Mutational analysis of a minibinder against a bacterial DUF1330 domain-containing protein

The site on this bacterial DUF1330 domain-containing protein posed a mixed chemical problem: a binder had to cover aliphatic and aromatic side chains spread over strands, helices and loops, while accommodating the charged residues and backbone groups among them. The binder was a 65-residue minibinder with two helices. All structures and effects described here were predicted by computation, and none was checked in an experiment.

Target sequence: MAAYLVAFVTAHGLDWFSAYQANVPPIVRKHGGRYLAVPKSIPNAVEILEGMASAPGAIVLFSFPSMPAIKAFLADPNYAPYRNARIAATESTFFAFENDDGASQFLGQ

Starting binder sequence: NPVVINELFAKAMYQMFIIARLLQELLELAAAGEPNGPEAREKRRLLAAARARFDELIEESRRLQ

Structure prediction before any mutation:
């Protein structure tokens, strides 16, 4: 059983990102999270195929053991300074969902 | 320039992903009793390269501000 966190992030600058990179991945791991996917390291790696007028600068996918684990990560006091710095320096939209419902039996899992 | 900043962001994010993956793999090698073998040395070399590329991208972004 797993839950997924999807982050759409457009950065206004990167001064916050050195501290974020150094400190946040261990906190993701503490809550059982794993990095699943990031865009390729190329220009315009996030493409709009339908819908919105502009793409975010990055899309990041994570897995966590559960929705409570995602919420615990986001609420972790050790994350708060890095979360706040990210929010101040970016336009971020985070979505999450669980995949363990009736769909698992159709996928042969 | 927001376009250039986000190109640098995406590149730096990719390096962050590589760094995180290599650190996890090094932890697994240590747990398997192989903390200093050839595979661990190669992963540490790749880790240092990814960290250097990350730092270069951050520094480049500062020159644009």
């Amino acid at each position: 059983m797993a839950a997924y966190l999807v982050a759409f992030v457009t950065a206004h600058g990167l001064d916050w990102f050195s501290a974020y990179q150094a400190n946040v991945p261990p906190i993701v791991r503490k809550h059982g999270g794993r990095y699943l996917a990031v865009p390729k390291s190329i220009p315009n790696a996030v493409e709009i195929l339908e819908g919105m007028a502009s793409a975010p600068g990055a899309i990041v996918l994570f897995s966590f053991p559960s929705m409570p684990a995602i919420k615990a990560f986001l609420a972790d006091p050790n994350y708060a300074p890095y979360r706040n710095a990210r929010i101040a320096a970016t336009e971020s939209t985070f979505f999450a969902f669980e995949n363990d419902d009736g769909a698992s039996q159709f996928l042969g899992q | 320039n927001p376009v250039v900043i986000n190109e640098l962001f995406a590149k730096a994010m990719y390096q962050m992903f590589i760094i995180a993956r290599l650190l996890q793999e090094l932890l697994e090698l240590a747990a398997a009793g192989e903390p200093n073998g050839p595979e661990a040395r190669e992963k540490r070399r790749l880790l240092a390269a990814a960290r250097a590329r990350f730092d270069e991208l951050i520094e480049e972004s500062r020159r644009l501000q």

Each candidate was made from the running best, initially the starting binder, and compared with it. All mutations were in the binder.

(1) A12K placed a long, positively charged side chain on helix 1, where Ala12 had rested against target Phe17. The mutation was predicted to be deleterious and was not kept. No reliable binding arrangement emerged, so new contacts could not be assigned; a charge was probably costly to bury against the aromatic ring.

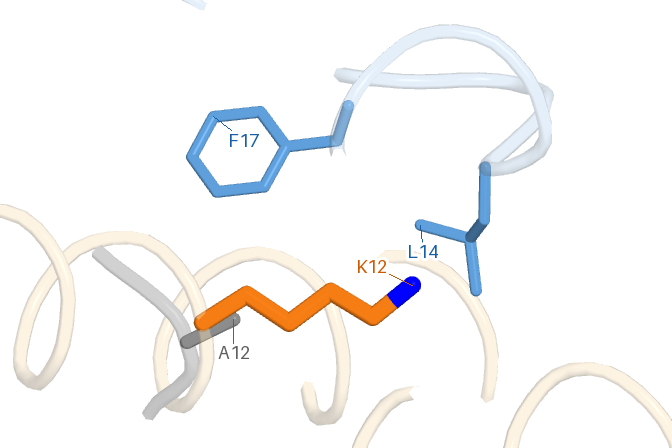
A12K is shown with target Leu14 and Phe17, with the old side chain in gray, the new one in orange and target residues in blue. The close-ups each come from a single predicted structure, whose polar contacts are dashed; a bond that most other predictions lack is treated as absent in the text.

(2) F9M was combined with Q65W. Binder Phe9, on helix 1, had nestled among target Val9, Ala11, Leu14, Trp16, Phe17 and Ala58, whereas the terminal Gln65 had only grazed the target loop from His12 to Leu14. The pair was predicted to be strongly deleterious and was discarded. The complex could not be modelled with confidence. Loss of the well-enclosed ring seemed the likelier cause, although the two mutations were not separated.

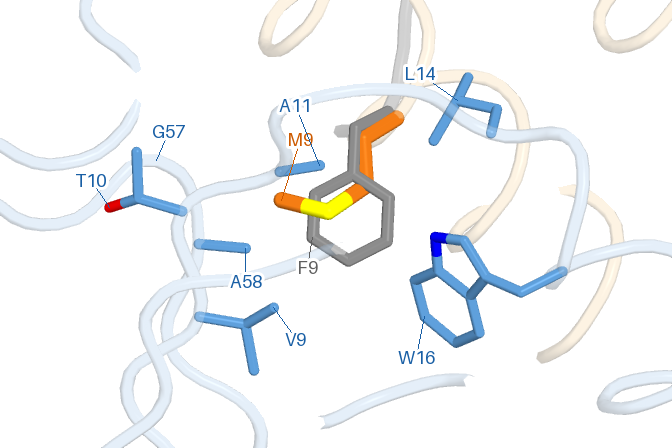
F9M is shown with target Val9, Ala11, Leu14, Trp16, Ala58 and neighbouring residues.

(3) A12L enlarged the alanine facing target Phe17 to a branched hydrocarbon. It was predicted to be beneficial, and this candidate became the running best. Leu12 reached both Leu14 and Phe17 of the target, and binder Ile5 and Leu8 also closed onto Leu14, although helix 2 lost the packing of Ile58 and the salt bridge from Arg62 to target Asp15. Together with A12K, this suggested that extra bulk suited the position when it was nonpolar.

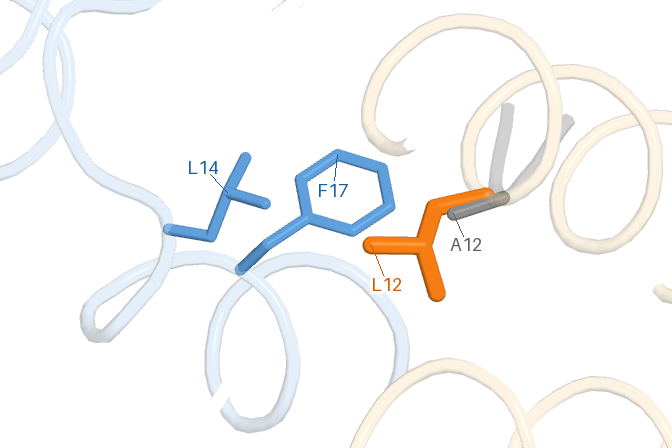
A12L is shown with target Leu14 and Phe17.

(4) E7R reversed the charge of a helix 1 glutamate that had no consistent target contact in the running best. A deleterious effect was predicted, and Glu7 stayed. Arg7 only brushed target Pro43, while binder Met13 gained a contact with target Ala58 and binder Gln65 lost one with target Gly13. These small shifts did not explain the result.

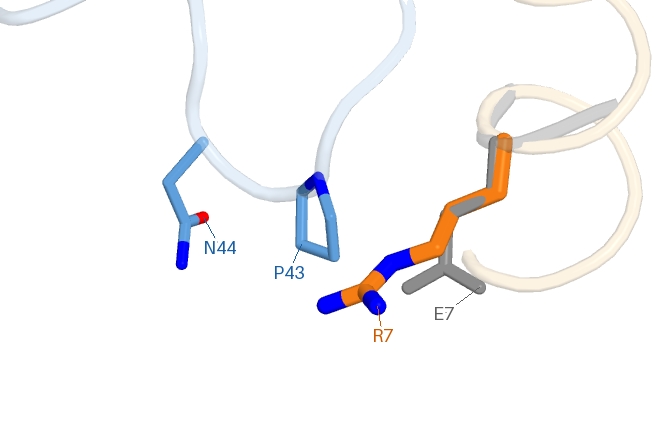
E7R is shown with target Pro43 and Asn44.

(5) F17G removed the side chain of binder Phe17, which had extended from helix 1 across target Tyr35, Leu36, Ala37 and Val38. The mutation was predicted to be deleterious and was dropped. Gly17 retained only a marginal contact with Val38. Uncovering this hydrophobic stretch probably accounted for the loss, and glycine may also have loosened the helix.

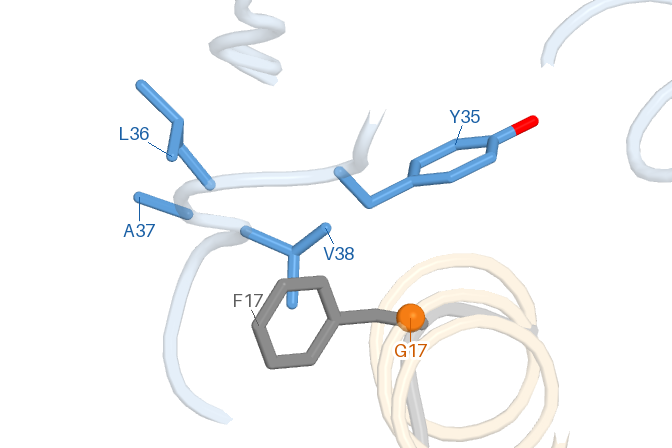
F17G is shown with target Tyr35, Leu36, Ala37 and Val38.

(6) I5K introduced a charge near the start of helix 1, where Ile5 had lain against target Ala11 and Leu14. The running best was retained, as the mutation was predicted to be deleterious. Lys5 still touched Leu14 and formed a hydrogen bond to the backbone of target His12, but binder Asn6 lost its hydrogen bond to the target Ala11 backbone and its packing against Ala11 and Gly57. The new bond apparently did not repay the disturbance next door.

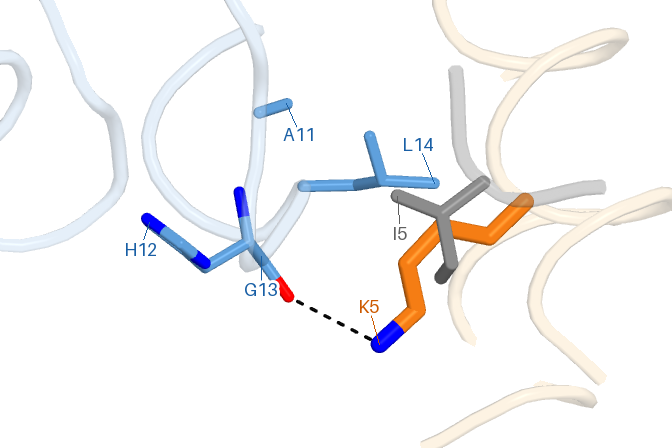
I5K is shown with target Ala11, His12, Gly13 and Leu14.

(7) E7R and A10G were made together on helix 1. Glu7 had lacked a stable partner, and Ala10 had scarcely reached target Gly57. This combination was predicted to be deleterious and was not carried forward. Arg7 and Gly10 made only glancing contacts with target Pro43 and Gly57, respectively. Glycine might have destabilised the helix, but E7R had been unfavourable alone, so the contribution of A10G remained unclear.

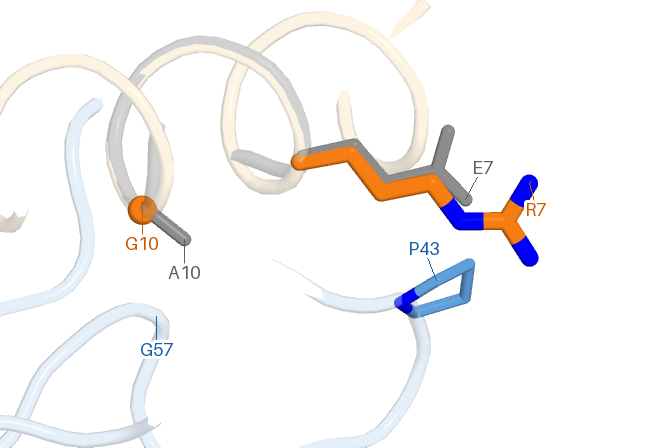
A10G and E7R are shown with target Pro43 and Gly57.

(8) F17G was paired with Q24R. Binder Phe17 had covered target Tyr35 to Val38, and Gln24, farther along helix 1, had leaned on target Arg34. The prediction was strongly deleterious, and neither mutation was kept. No dependable model of the complex was obtained. Because the loss exceeded that from F17G alone, Arg24 probably added a penalty, perhaps through repulsion from target Arg34.

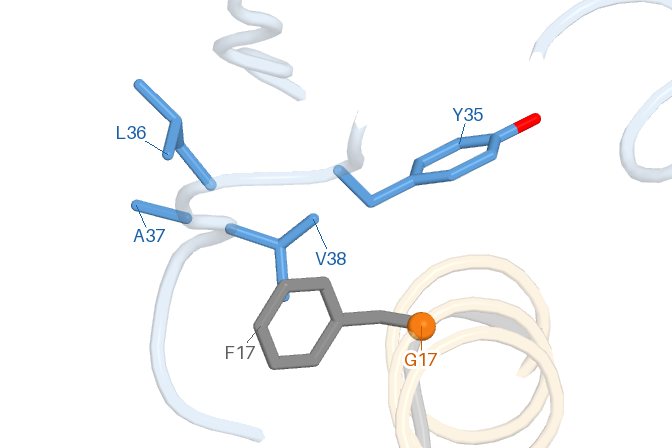
F17G is shown with target Tyr35, Leu36, Ala37 and Val38, with the candidate superimposed on the earlier design's pose.

(9) A10N and M16T put two polar side chains on helix 1. Ala10 had lightly touched target Gly57, while Met16 had spread over target Phe17, Tyr20, Gln21, Pro25 and Tyr35. Together they were predicted to be beneficial, and both entered the running best. Asn10 formed a hydrogen bond to the backbone of target Lys40, whereas the shorter Thr16 packed only against target Gln21. The added bond was a plausible source of the gain, but this candidate alone could not establish that.

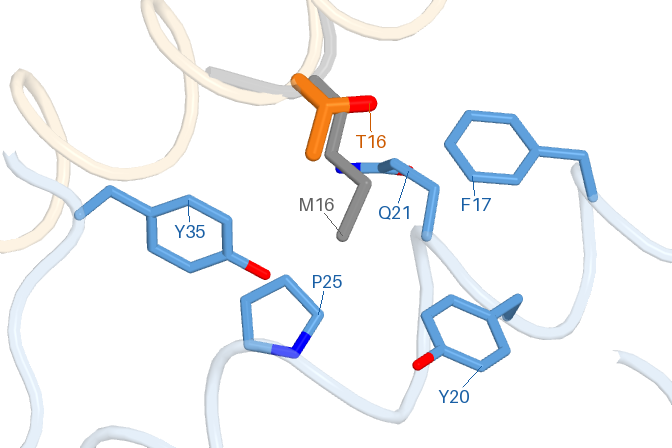
M16T is shown with target Phe17, Tyr20, Gln21, Pro25 and Tyr35.

(10) T16M restored methionine in place of the threonine that had contacted target Gln21. The reversal was predicted to be neutral, so Thr16 remained. Met16 recovered its broad set of contacts and binder Ala20 met target Pro25, while binder Leu12 lost touch with target Leu14. Wider coverage at position 16 thus brought no evident advantage, which pointed to Asn10 as the source of the preceding gain.

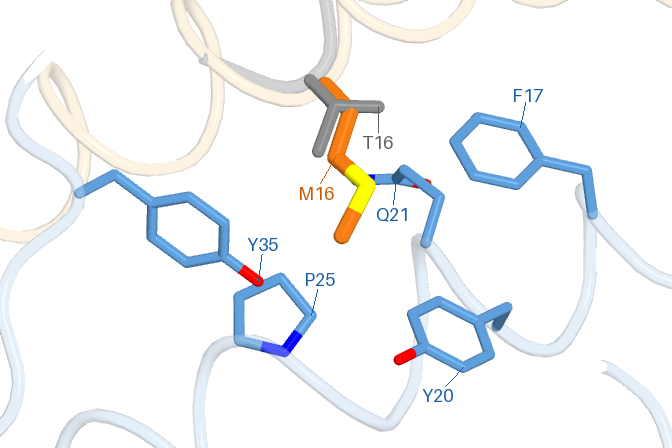
T16M is shown with target Phe17, Tyr20, Gln21, Pro25 and Tyr35.

(11) L23E substituted an acid for a helix 1 leucine that had just skimmed target Arg29. Predicted to be beneficial, it was adopted into the running best. Glu23 likewise made little contact with Arg29, and no salt bridge appeared. Elsewhere, the packing of binder Asn6 shifted from target Ala11 to Thr10, and binder Met13 reached target Ala58. Longer-range attraction to the arginine or better solvation of this edge position may have helped, but the contacts gave no clear explanation.

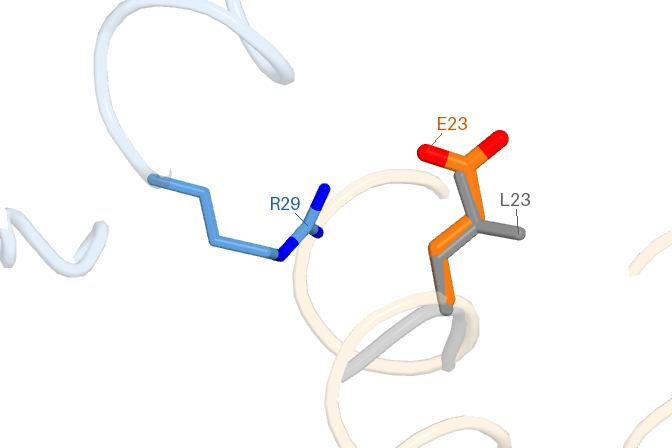
L23E is shown with target Arg29.

(12) L12Y was combined with Q24G. Leu12 had sat against target Leu14 and Phe17, and Gln24 had hydrogen-bonded to target Arg29 while resting on Arg34. The two mutations were predicted to be deleterious and were set aside. Tyr12 kept both hydrophobic partners, but Gly24 was left with only a faint contact to Arg29. The lost glutamine interactions, a more flexible helix or the bulk of tyrosine could each have contributed.

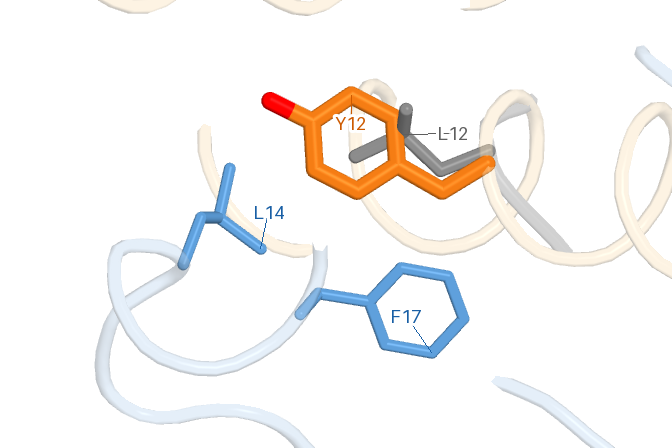
L12Y is shown with target Leu14 and Phe17.

(13) E28D shortened the helix 1 acid that had formed a salt bridge with target Arg34. The effect was predicted to be neutral, and the running best kept Glu28. Asp28 made no persistent target contact, suggesting that the bridge contributed little, as is common for ion pairs exposed to water.

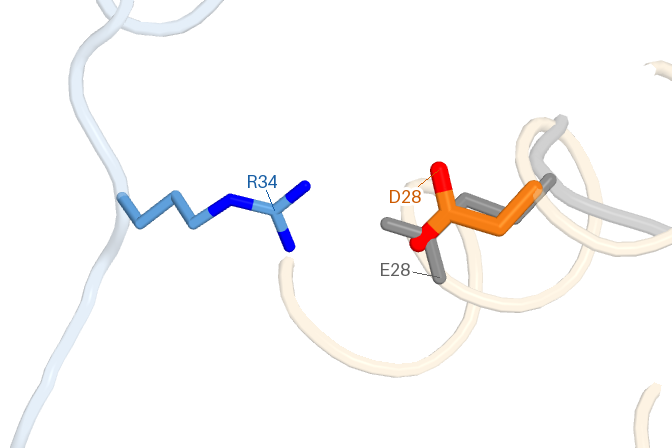
E28D is shown with target Arg34.

(14) F9R put arginine in place of the ring surrounded by target Val9, Ala11, Leu14, Trp16, Phe17 and Ala58. It was predicted to be strongly deleterious, and Phe9 was retained. Arg9 hydrogen-bonded to the target Ala11 backbone and lay along Ala11, His12 and Leu14, abandoning the rest of the pocket. Binder Met13 picked up target Val9 and Trp16, while binder Ile5 lost its packing. The charged group apparently could not replace the ring in these nonpolar surroundings.

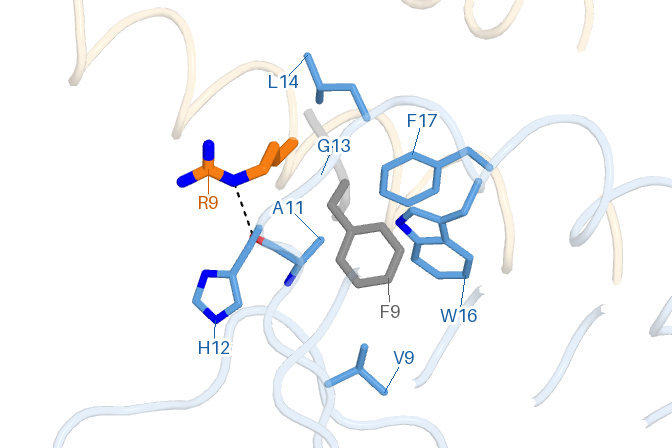
F9R is shown with target Val9, Ala11, His12, Gly13, Leu14, Trp16 and Phe17.

(15) F54R altered helix 2, where Phe54 had covered target Phe17, Ser18 and Gln21. The mutation was predicted to be deleterious and was not retained. Arg54 engaged only Gln21, through packing and a hydrogen bond, which seemingly did not compensate for the lost contacts with Phe17 and Ser18.

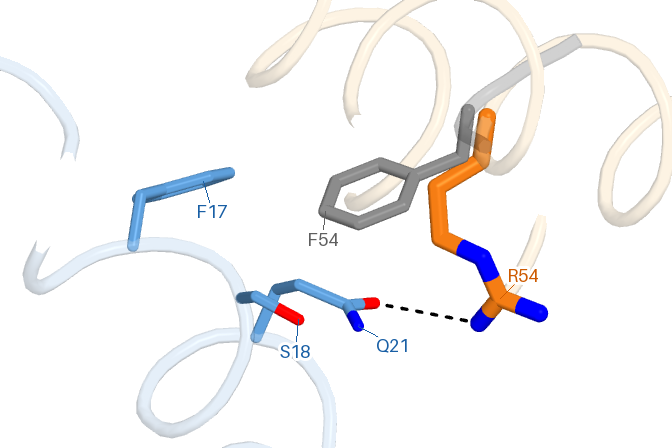
F54R is shown with target Phe17, Ser18 and Gln21.

(16) F54L exchanged the same ring, with its contacts to target Phe17, Ser18 and Gln21, for a smaller aliphatic group. This too was predicted to be deleterious, leaving the running best unchanged. Leu54 reached only Gln21. Since both replacements lost the same partners, the size and flat shape of phenylalanine probably mattered beyond hydrophobicity alone.

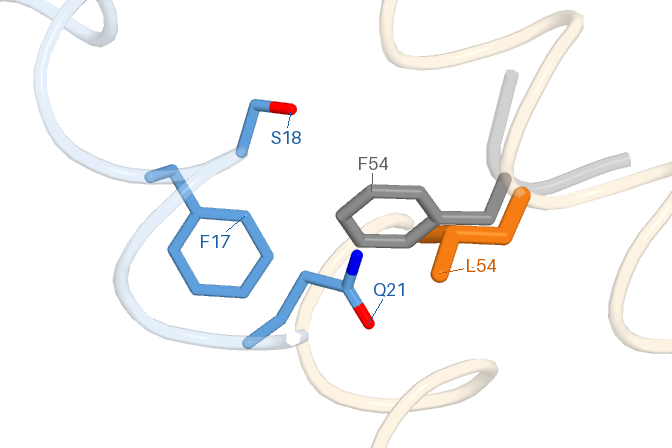
F54L is shown with target Phe17, Ser18 and Gln21.

The best design overall was candidate 11, which carried A10N, A12L, M16T and L23E. These mutations together were predicted to be strongly beneficial relative to the starting binder, and the interface was modelled with confidence.

Final binder sequence: NPVVINELFNKLMYQTFIIARLEQELLELAAAGEPNGPEAREKRRLLAAARARFDELIEESRRLQ

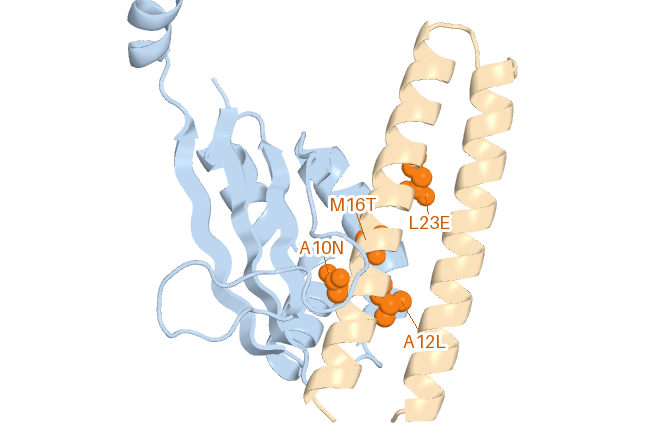
The final complex is shown with the target in pale blue, the binder in pale orange and the side chains that differ from the start as orange spheres.

For this target, the predictions favoured an interface carried by three binder phenylalanines: Phe9 in the pocket containing target Leu14, Trp16 and Phe17, Phe17 across target Tyr35 to Val38, and Phe54 against target Phe17, Ser18 and Gln21. Around them, they favoured aliphatic side chains at binder positions 5 and 12, beside target Leu14, and asparagines at positions 6 and 10 that hydrogen-bonded to the target backbone, although position 6 was never varied. Near target Arg29 and Arg34, the preferred binder residues were Glu23 and Gln24. Binder position 16 accepted threonine or methionine, and position 28 either acid. The predictions argued against positive charges at binder positions 5, 7, 9, 12, 54 and probably 24, against smaller replacements for the aromatic anchors, and against glycine in helix 1, which appeared only in unfavourable candidates.